Engineer: The target is a bacterial DUF433 domain-containing protein: MLVLTPKSYVEYRNDAYWVEGTRISLDSIVYTFRQGLSPESIVQSFPLLTLEQVYGAIAFYLANCTEIDAYLAAEEAAFDSMPQPLQASDPDLHNKLVAAKVARQQL

The starting nanobody is: EVQVVESGGGLVQPGGSLRLSCAASGFSSSGIIGWYGWYRQAPGNQHERVAIIFDGGITEYPDSVKGRFTISRDNAKNTGYLQMNSLKSEDTAVYYCATRIHSPDEPRRTYWGQGTQVTVSS

Structure prediction before any mutation:
Amino acid sequence: MLVLTPKSYVEYRNDAYWVEGTRISLDSIVYTFRQGLSPESIVQSFPLLTLEQVYGAIAFYLANCTEIDAYLAAEEAAFDSMPQPLQASDPDLHNKLVAAKVARQQL
Amino acid sequence: EVQVVESGGGLVQPGGSLRLSCAASGFSSSGIIGWYGWYRQAPGNQHERVAIIFDGGITEYPDSVKGRFTISRDNAKNTGYLQMNSLKSEDTAVYYCATRIHSPDEPRRTYWGQGTQVTVSS
């Protein structure tokens, strides 16, 4: 009797979750799912994915909601808490931050 | 070095239109832009999220611009666009683009442009 090999649909690499073997983020699948789109509708927005991959990513999310929701919230907080670009409000601080960025890039 | 450059701002009359561009460059060939986001900030105000578009094409807008602004992206050019129609004086602000660059081989990072001024005045 042939025993089928279990298949993974999501991988974690470089502090992010990805659809296994692709460059499509789990984030993109989860956001469309949260808006109420069906897996069939979602796959139409991702021509490089199969319906199987979309369902697999959603199943992973549903099995790990608490952890993935926290992971996404941290991403959203980075977007919502973006520092005000300083050239519009404080050019002196902006210049200091640019200098610090250059120094950091010299590790 | 990753660069994000906005363009397309300017002076326009109320009811007019502008199209902003957000060009991203300097990231590795394995990187993709997971999302483009547009913020704006008027003098004396906190910044406001104006639009976001994800790599699957899903968009979000606040009520203040919904129906008037349309975000889009051209993945071949690594460029996002914000079409702004029916502009009002309260849309006057500096508009900033942000990109979230994703790669399975590199840490995920957000990059910001320097901003482009949009002025709506009669």

Analyst: All structures and binding effects discussed here are computed, not measured.

Engineer: Numbering sequentially along each chain, what does I32V/D55R/R100K do to the binder?

Analyst: The start has no reliable pose, so the original contacts are unknown. Predicted affinity falls. With an edit in each CDR loop, the variant cannot be placed reliably either, leaving the loss unexplained.

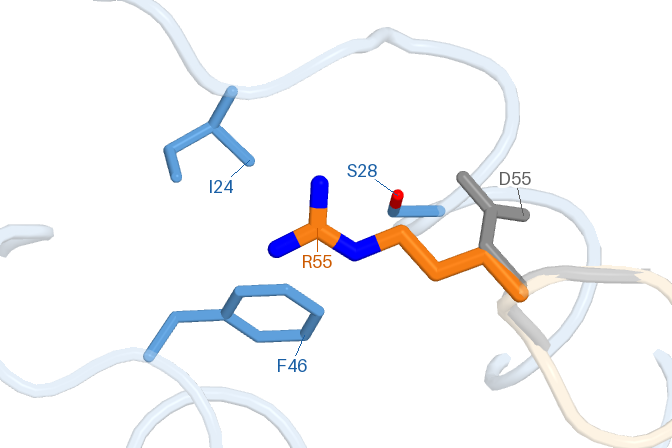
D55R is shown with target I24, S28 and F46, the old side chain gray, the new one orange and the target's residues blue. The close-ups each come from a single predicted structure, whose polar contacts are dashed; only those that persist from model to model count as bonds in the text.

Engineer: And D55R alone, reversing that charge in CDR2?

Analyst: It is inferior to the start by the score. The pose stays uncertain, so no contact can be blamed.

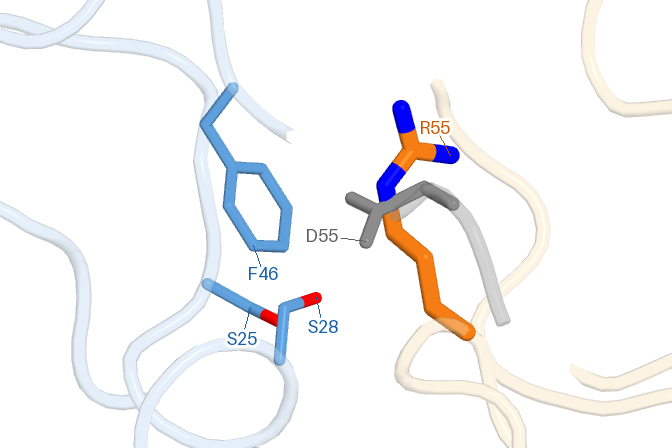
D55R is shown with target S25, S28 and F46.

Engineer: What about I32P/G37S/D55S, across CDR1 and CDR2?

Analyst: That gives a predicted loss. Adding proline and removing glycine both restrict a backbone, but there is still no dependable pose to interpret.

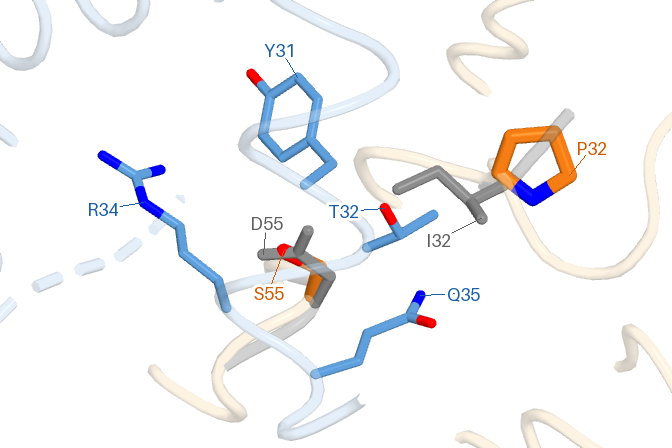
D55S and I32P appear with target Y31, T32, R34 and Q35.

Engineer: What happens with H102G, which removes a CDR3 side chain?

Analyst: Predicted affinity rises sharply, and this becomes the working design. The binder now takes a defined pose, with G102 just grazing target W18. Since glycine offers so little contact, it probably helps by making room or letting the loop bend.

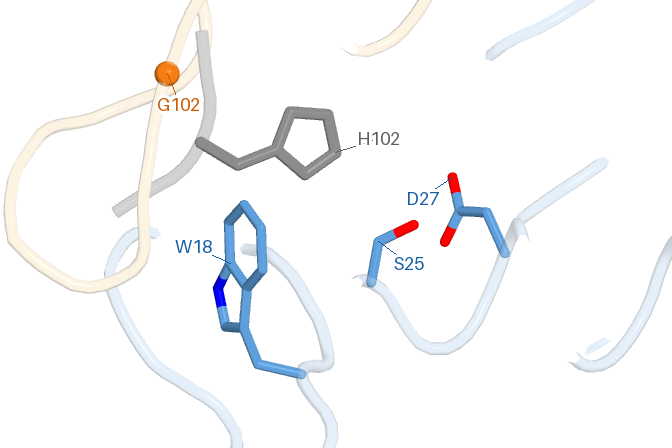
H102G appears with target W18, S25 and D27.

Engineer: On that background, what about S29P/S30G/R100L?

Analyst: Binder S29 brushes target R23, S30 makes a backbone hydrogen bond to it, and R100 forms a salt bridge with target E75. Predicted affinity falls. P29 loses steady contact, G30 keeps the bond, and L100 merely rests against E75. Losing that charge pair may be the cost, despite a new one between binder D105 and target R23, but no edit is isolated.

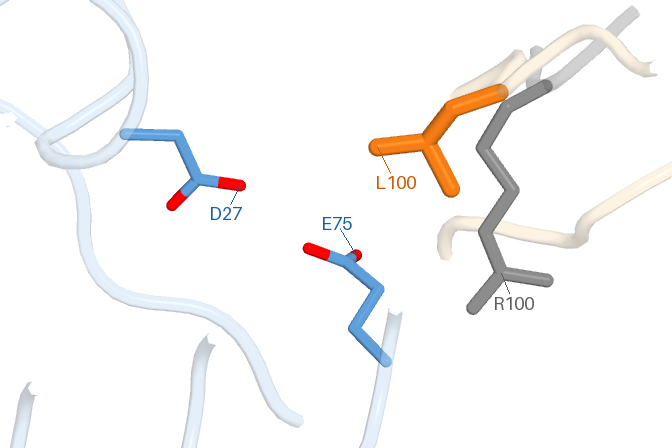
R100L is shown with target D27 and E75.

Engineer: How does S28T/G56D/D105Y fare?

Analyst: Binder S28 has no stable contact, G56 grazes target F46, and D105 forms a salt bridge with target R13. The predicted loss is large, and the pose becomes uncertain. Removing the bridge or putting a charge beside an aromatic ring could each contribute.

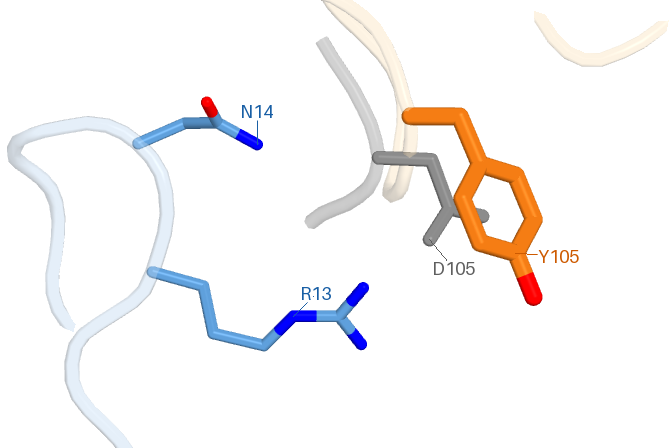
D105Y is overlaid on the earlier pose with target R13 and N14.

Engineer: Binder D55 only skims target I24 and S28. What does D55L do?

Analyst: It brings a predicted gain and joins H102G in the working design. L55 packs against target F46, and the pose shifts so that binder I52 and F54 meet target F79 while W112 leaves it. This nonpolar patch seems to suit leucine better than a charged aspartate or arginine.

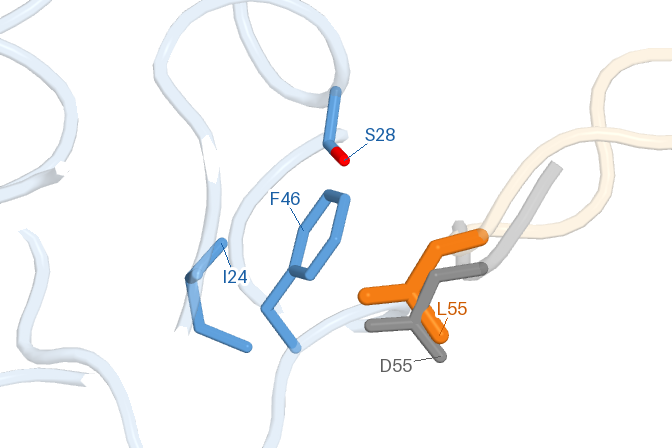
D55L appears with target I24, S28 and F46.

Engineer: And I32V/I52Y/G102L?

Analyst: Binder I32 lies against target R23, I52 against target F79, and G102 just reaches target W18. Predicted affinity falls steeply, and no reliable pose remains. The larger side chains at 52 and 102 may crowd the interface, though their effects cannot be separated from I32V.

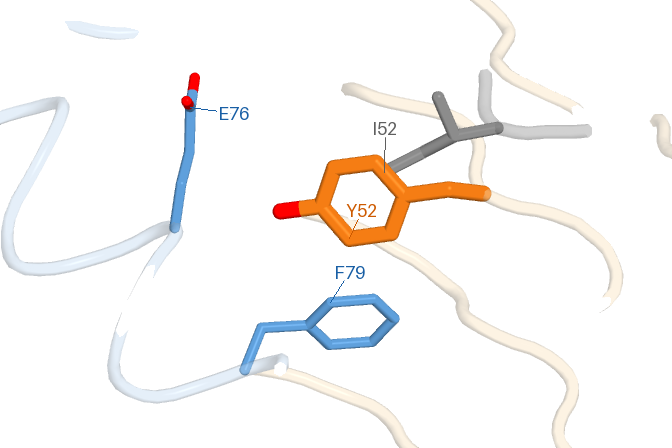
I52Y is shown with target E76 and F79.

Engineer: What about R108L in CDR3?

Analyst: Binder R108 packs against target W18, forms a salt bridge with D27 and hydrogen-bonds to Y71. The variant is far inferior by the score. Leucine touches target A16 and W18 but makes neither polar link, and the shifted binder loses hydrogen bonds to target R23 and F79. This site apparently needs arginine's charged tip as well as its bulk.

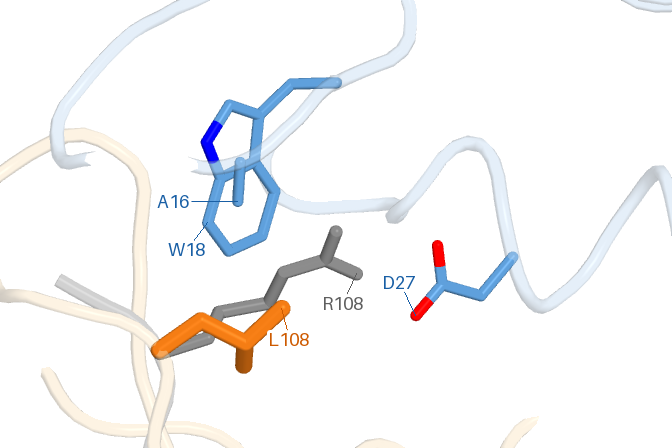
R108L appears with target A16, W18 and D27.

Engineer: And P104I, in the same loop?

Analyst: Binder P104 makes backbone hydrogen bonds to target R13 and N14 and nestles against R13, W18 and R23. A large predicted loss follows. Isoleucine keeps those bonds and contacts target E11, R13 and W18, but the binder moves, pulling its F54 off target F79 and its L55 off target F46. Proline's rigid ring may set the orientation that lets CDR2 engage.

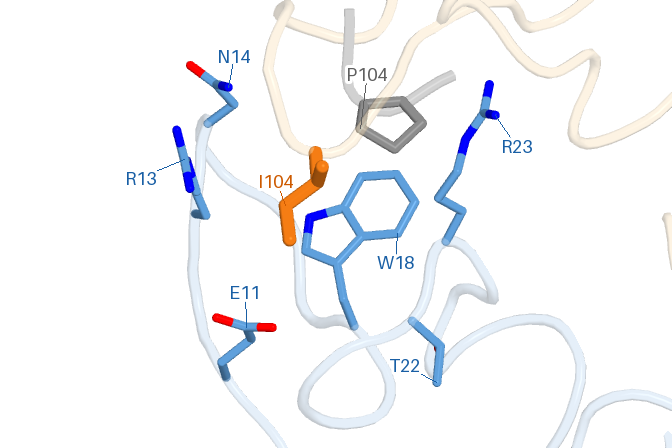
P104I is shown with target E11, R13, N14, W18, T22 and R23.

Engineer: What does I52D do, where the binder's isoleucine meets target F79?

Analyst: Predicted affinity falls sharply, and the binder can no longer be placed with confidence. A carboxylate is probably costly to bury against that nonpolar ring.

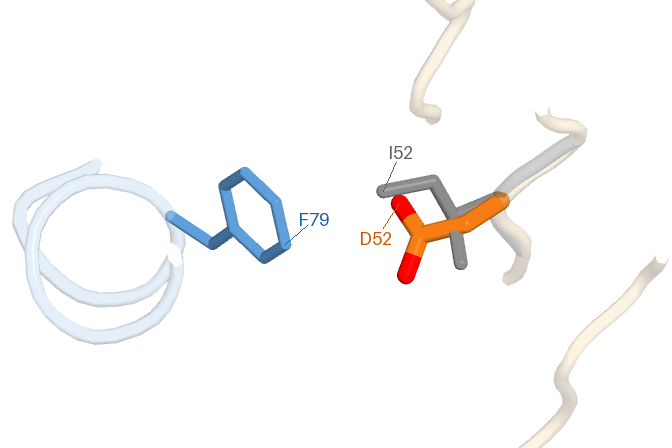
I52D is overlaid on the earlier pose with target F79.

Engineer: Binder S103 lightly touches target N14 and W18. How about S103T?

Analyst: The result is a predicted loss. Threonine also brushes target R23, but the pose shifts. Binder S29 and Y39 lose their hydrogen bonds to target R23 and F79, and binder P104 stops packing against target R13. The branched side chain may alter the loop's shape.

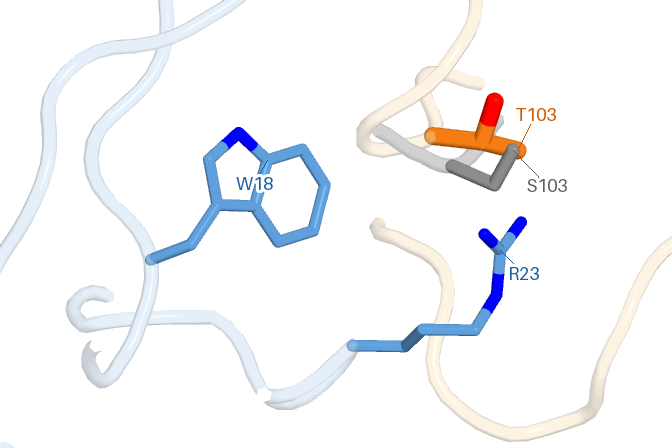
S103T appears with target W18 and R23.

Engineer: In CDR1, W35 rests on target F79. What does W35I give?

Analyst: By the score, it is far inferior. Isoleucine still touches F79, but the binder shifts, and despite new packing elsewhere, its S29 and S30 lose their backbone hydrogen bonds to target R23. A short, branched side chain may lack the reach to preserve the pose.

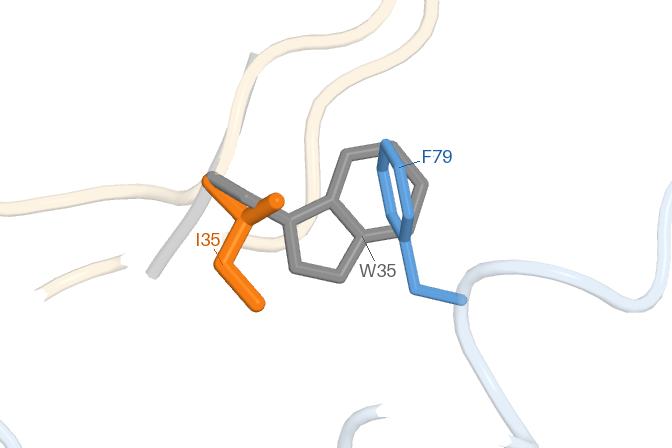
W35I is shown with target F79.

Engineer: And G56F, where the binder's glycine skims target S45 and F46?

Analyst: Predicted affinity is essentially unchanged, so the working design keeps glycine. The ring contacts target I24, S28, T32, I42, F46 and L49, while binder L55 loses its hold on F46. The two neighbors may compete for one patch, cancelling any benefit.

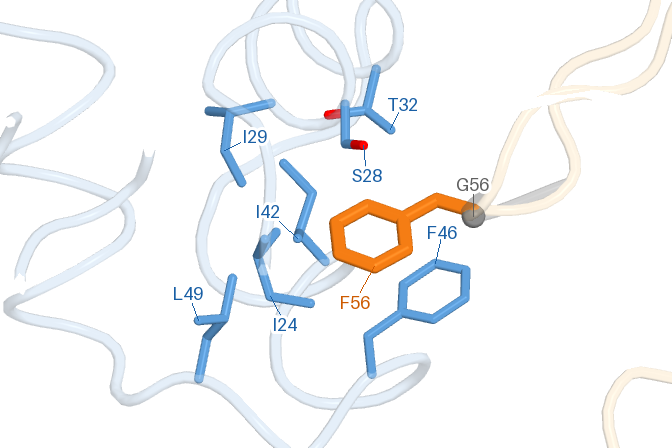
G56F appears with target I24, S28, I29, T32, I42, F46 and L49.

Engineer: Binder T110 has no lasting target contact. What about T110R?

Analyst: Predicted affinity falls. Arginine lies against target A78 and hydrogen-bonds to its backbone, and the pose shifts. These added contacts do not explain the loss.

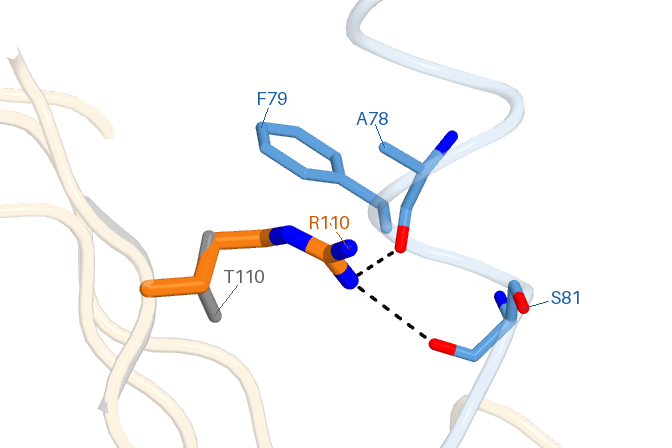
T110R is shown with target A78, F79 and S81.

Engineer: How does L55V/G56E/I58L do in CDR2?

Analyst: Binder L55 rests on target F46, G56 grazes S45 and F46, and I58 sits against target T32 and Q35. The variant is inferior by the score. V55 only brushes target S28, E56 hydrogen-bonds to that serine and touches T32 and F46, and L58 meets target Y31 and Q35. The shifted pose also breaks binder S29's bond to target R23 and R108's packing with target W18. Trading leucine for a charged group at F46 may contribute.

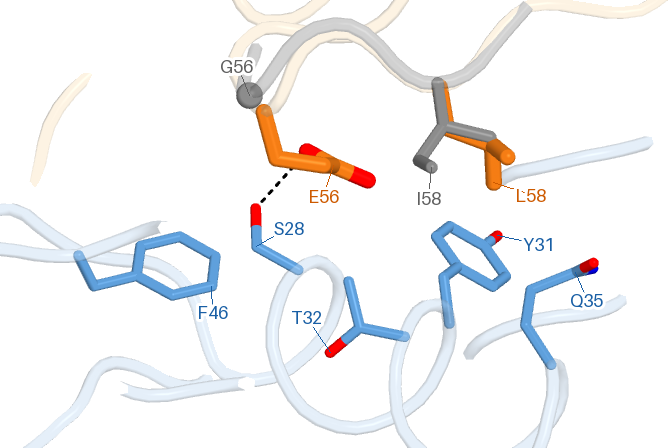
G56E and I58L appear with target S28, Y31, T32, Q35 and F46.

Engineer: What about W35R/I58V/Y111N?

Analyst: Binder W35 contacts target F79, I58 contacts target T32 and Q35, and Y111 has no steady partner. Predicted affinity rises, and all three edits enter the working design. R35 keeps the F79 packing and adds salt bridges to target D27 and E76. V58 touches target Y31, T32 and Q35, while N111 stays unengaged. As the pose shifts, binder Y39 bonds to target D80, and binder A98 meets F79 as F54 leaves it. Arginine plausibly offers tryptophan's reach plus a complementary charge, although no variant isolates it.

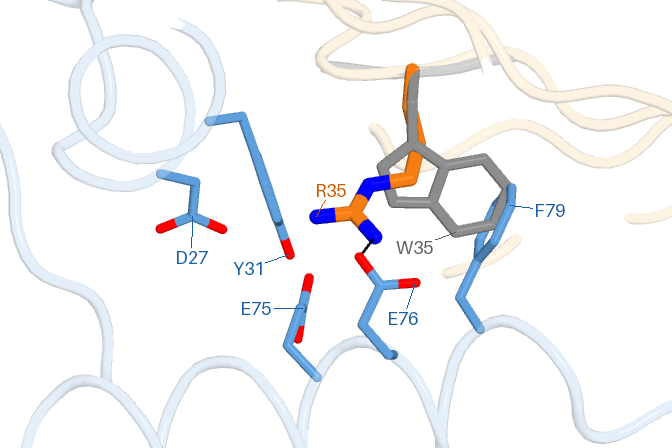
W35R is shown with target D27, Y31, E75, E76 and F79.

Engineer: Which design ranks highest overall?

Analyst: It carries W35R/D55L/I58V/H102G/Y111N, has a confidently predicted interface and is far superior to the start by the score: EVQVVESGGGLVQPGGSLRLSCAASGFSSSGIIGRYGWYRQAPGNQHERVAIIFLGGVTEYPDSVKGRFTISRDNAKNTGYLQMNSLKSEDTAVYYCATRIGSPDEPRRTNWGQGTQVTVSS

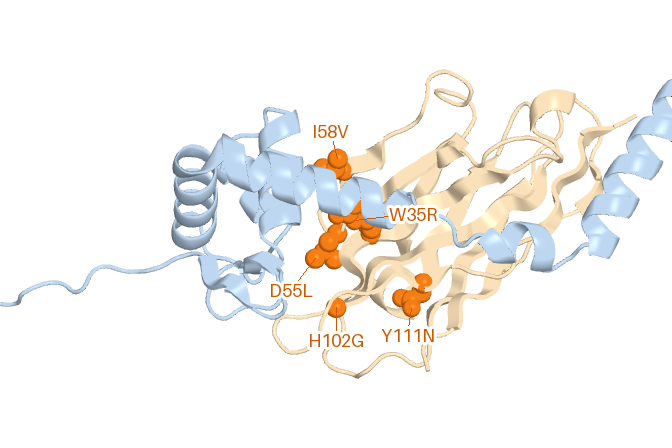
The whole complex shows the target in pale blue and the binder in pale orange, with side chains that differ from the start as orange spheres.

Engineer: What does this target want from a binder?

Analyst: The predictions favor positive charges facing its acidic residues: binder R35, R49, R100 and R108 between them pair with target D27, E75, E76 and D80. They also favor nonpolar packing, with binder I52 on target F79, L55 on F46, and F54 and V58 on Y31. The binder's framework residues Y39, H47, Y96 and W112 cover the target stretch from F79 to P83.

In CDR3, they favor glycine at 102, serine at 103, proline at 104 and an aspartate at 105 facing target R13, while CDR1 makes backbone bonds to target R23. They disfavor bulk at binder 102, charge at 52 or 55, and shorter nonpolar replacements at 35 or 108. Extra contacts alone, as at 56 and 110, bring no predicted gain.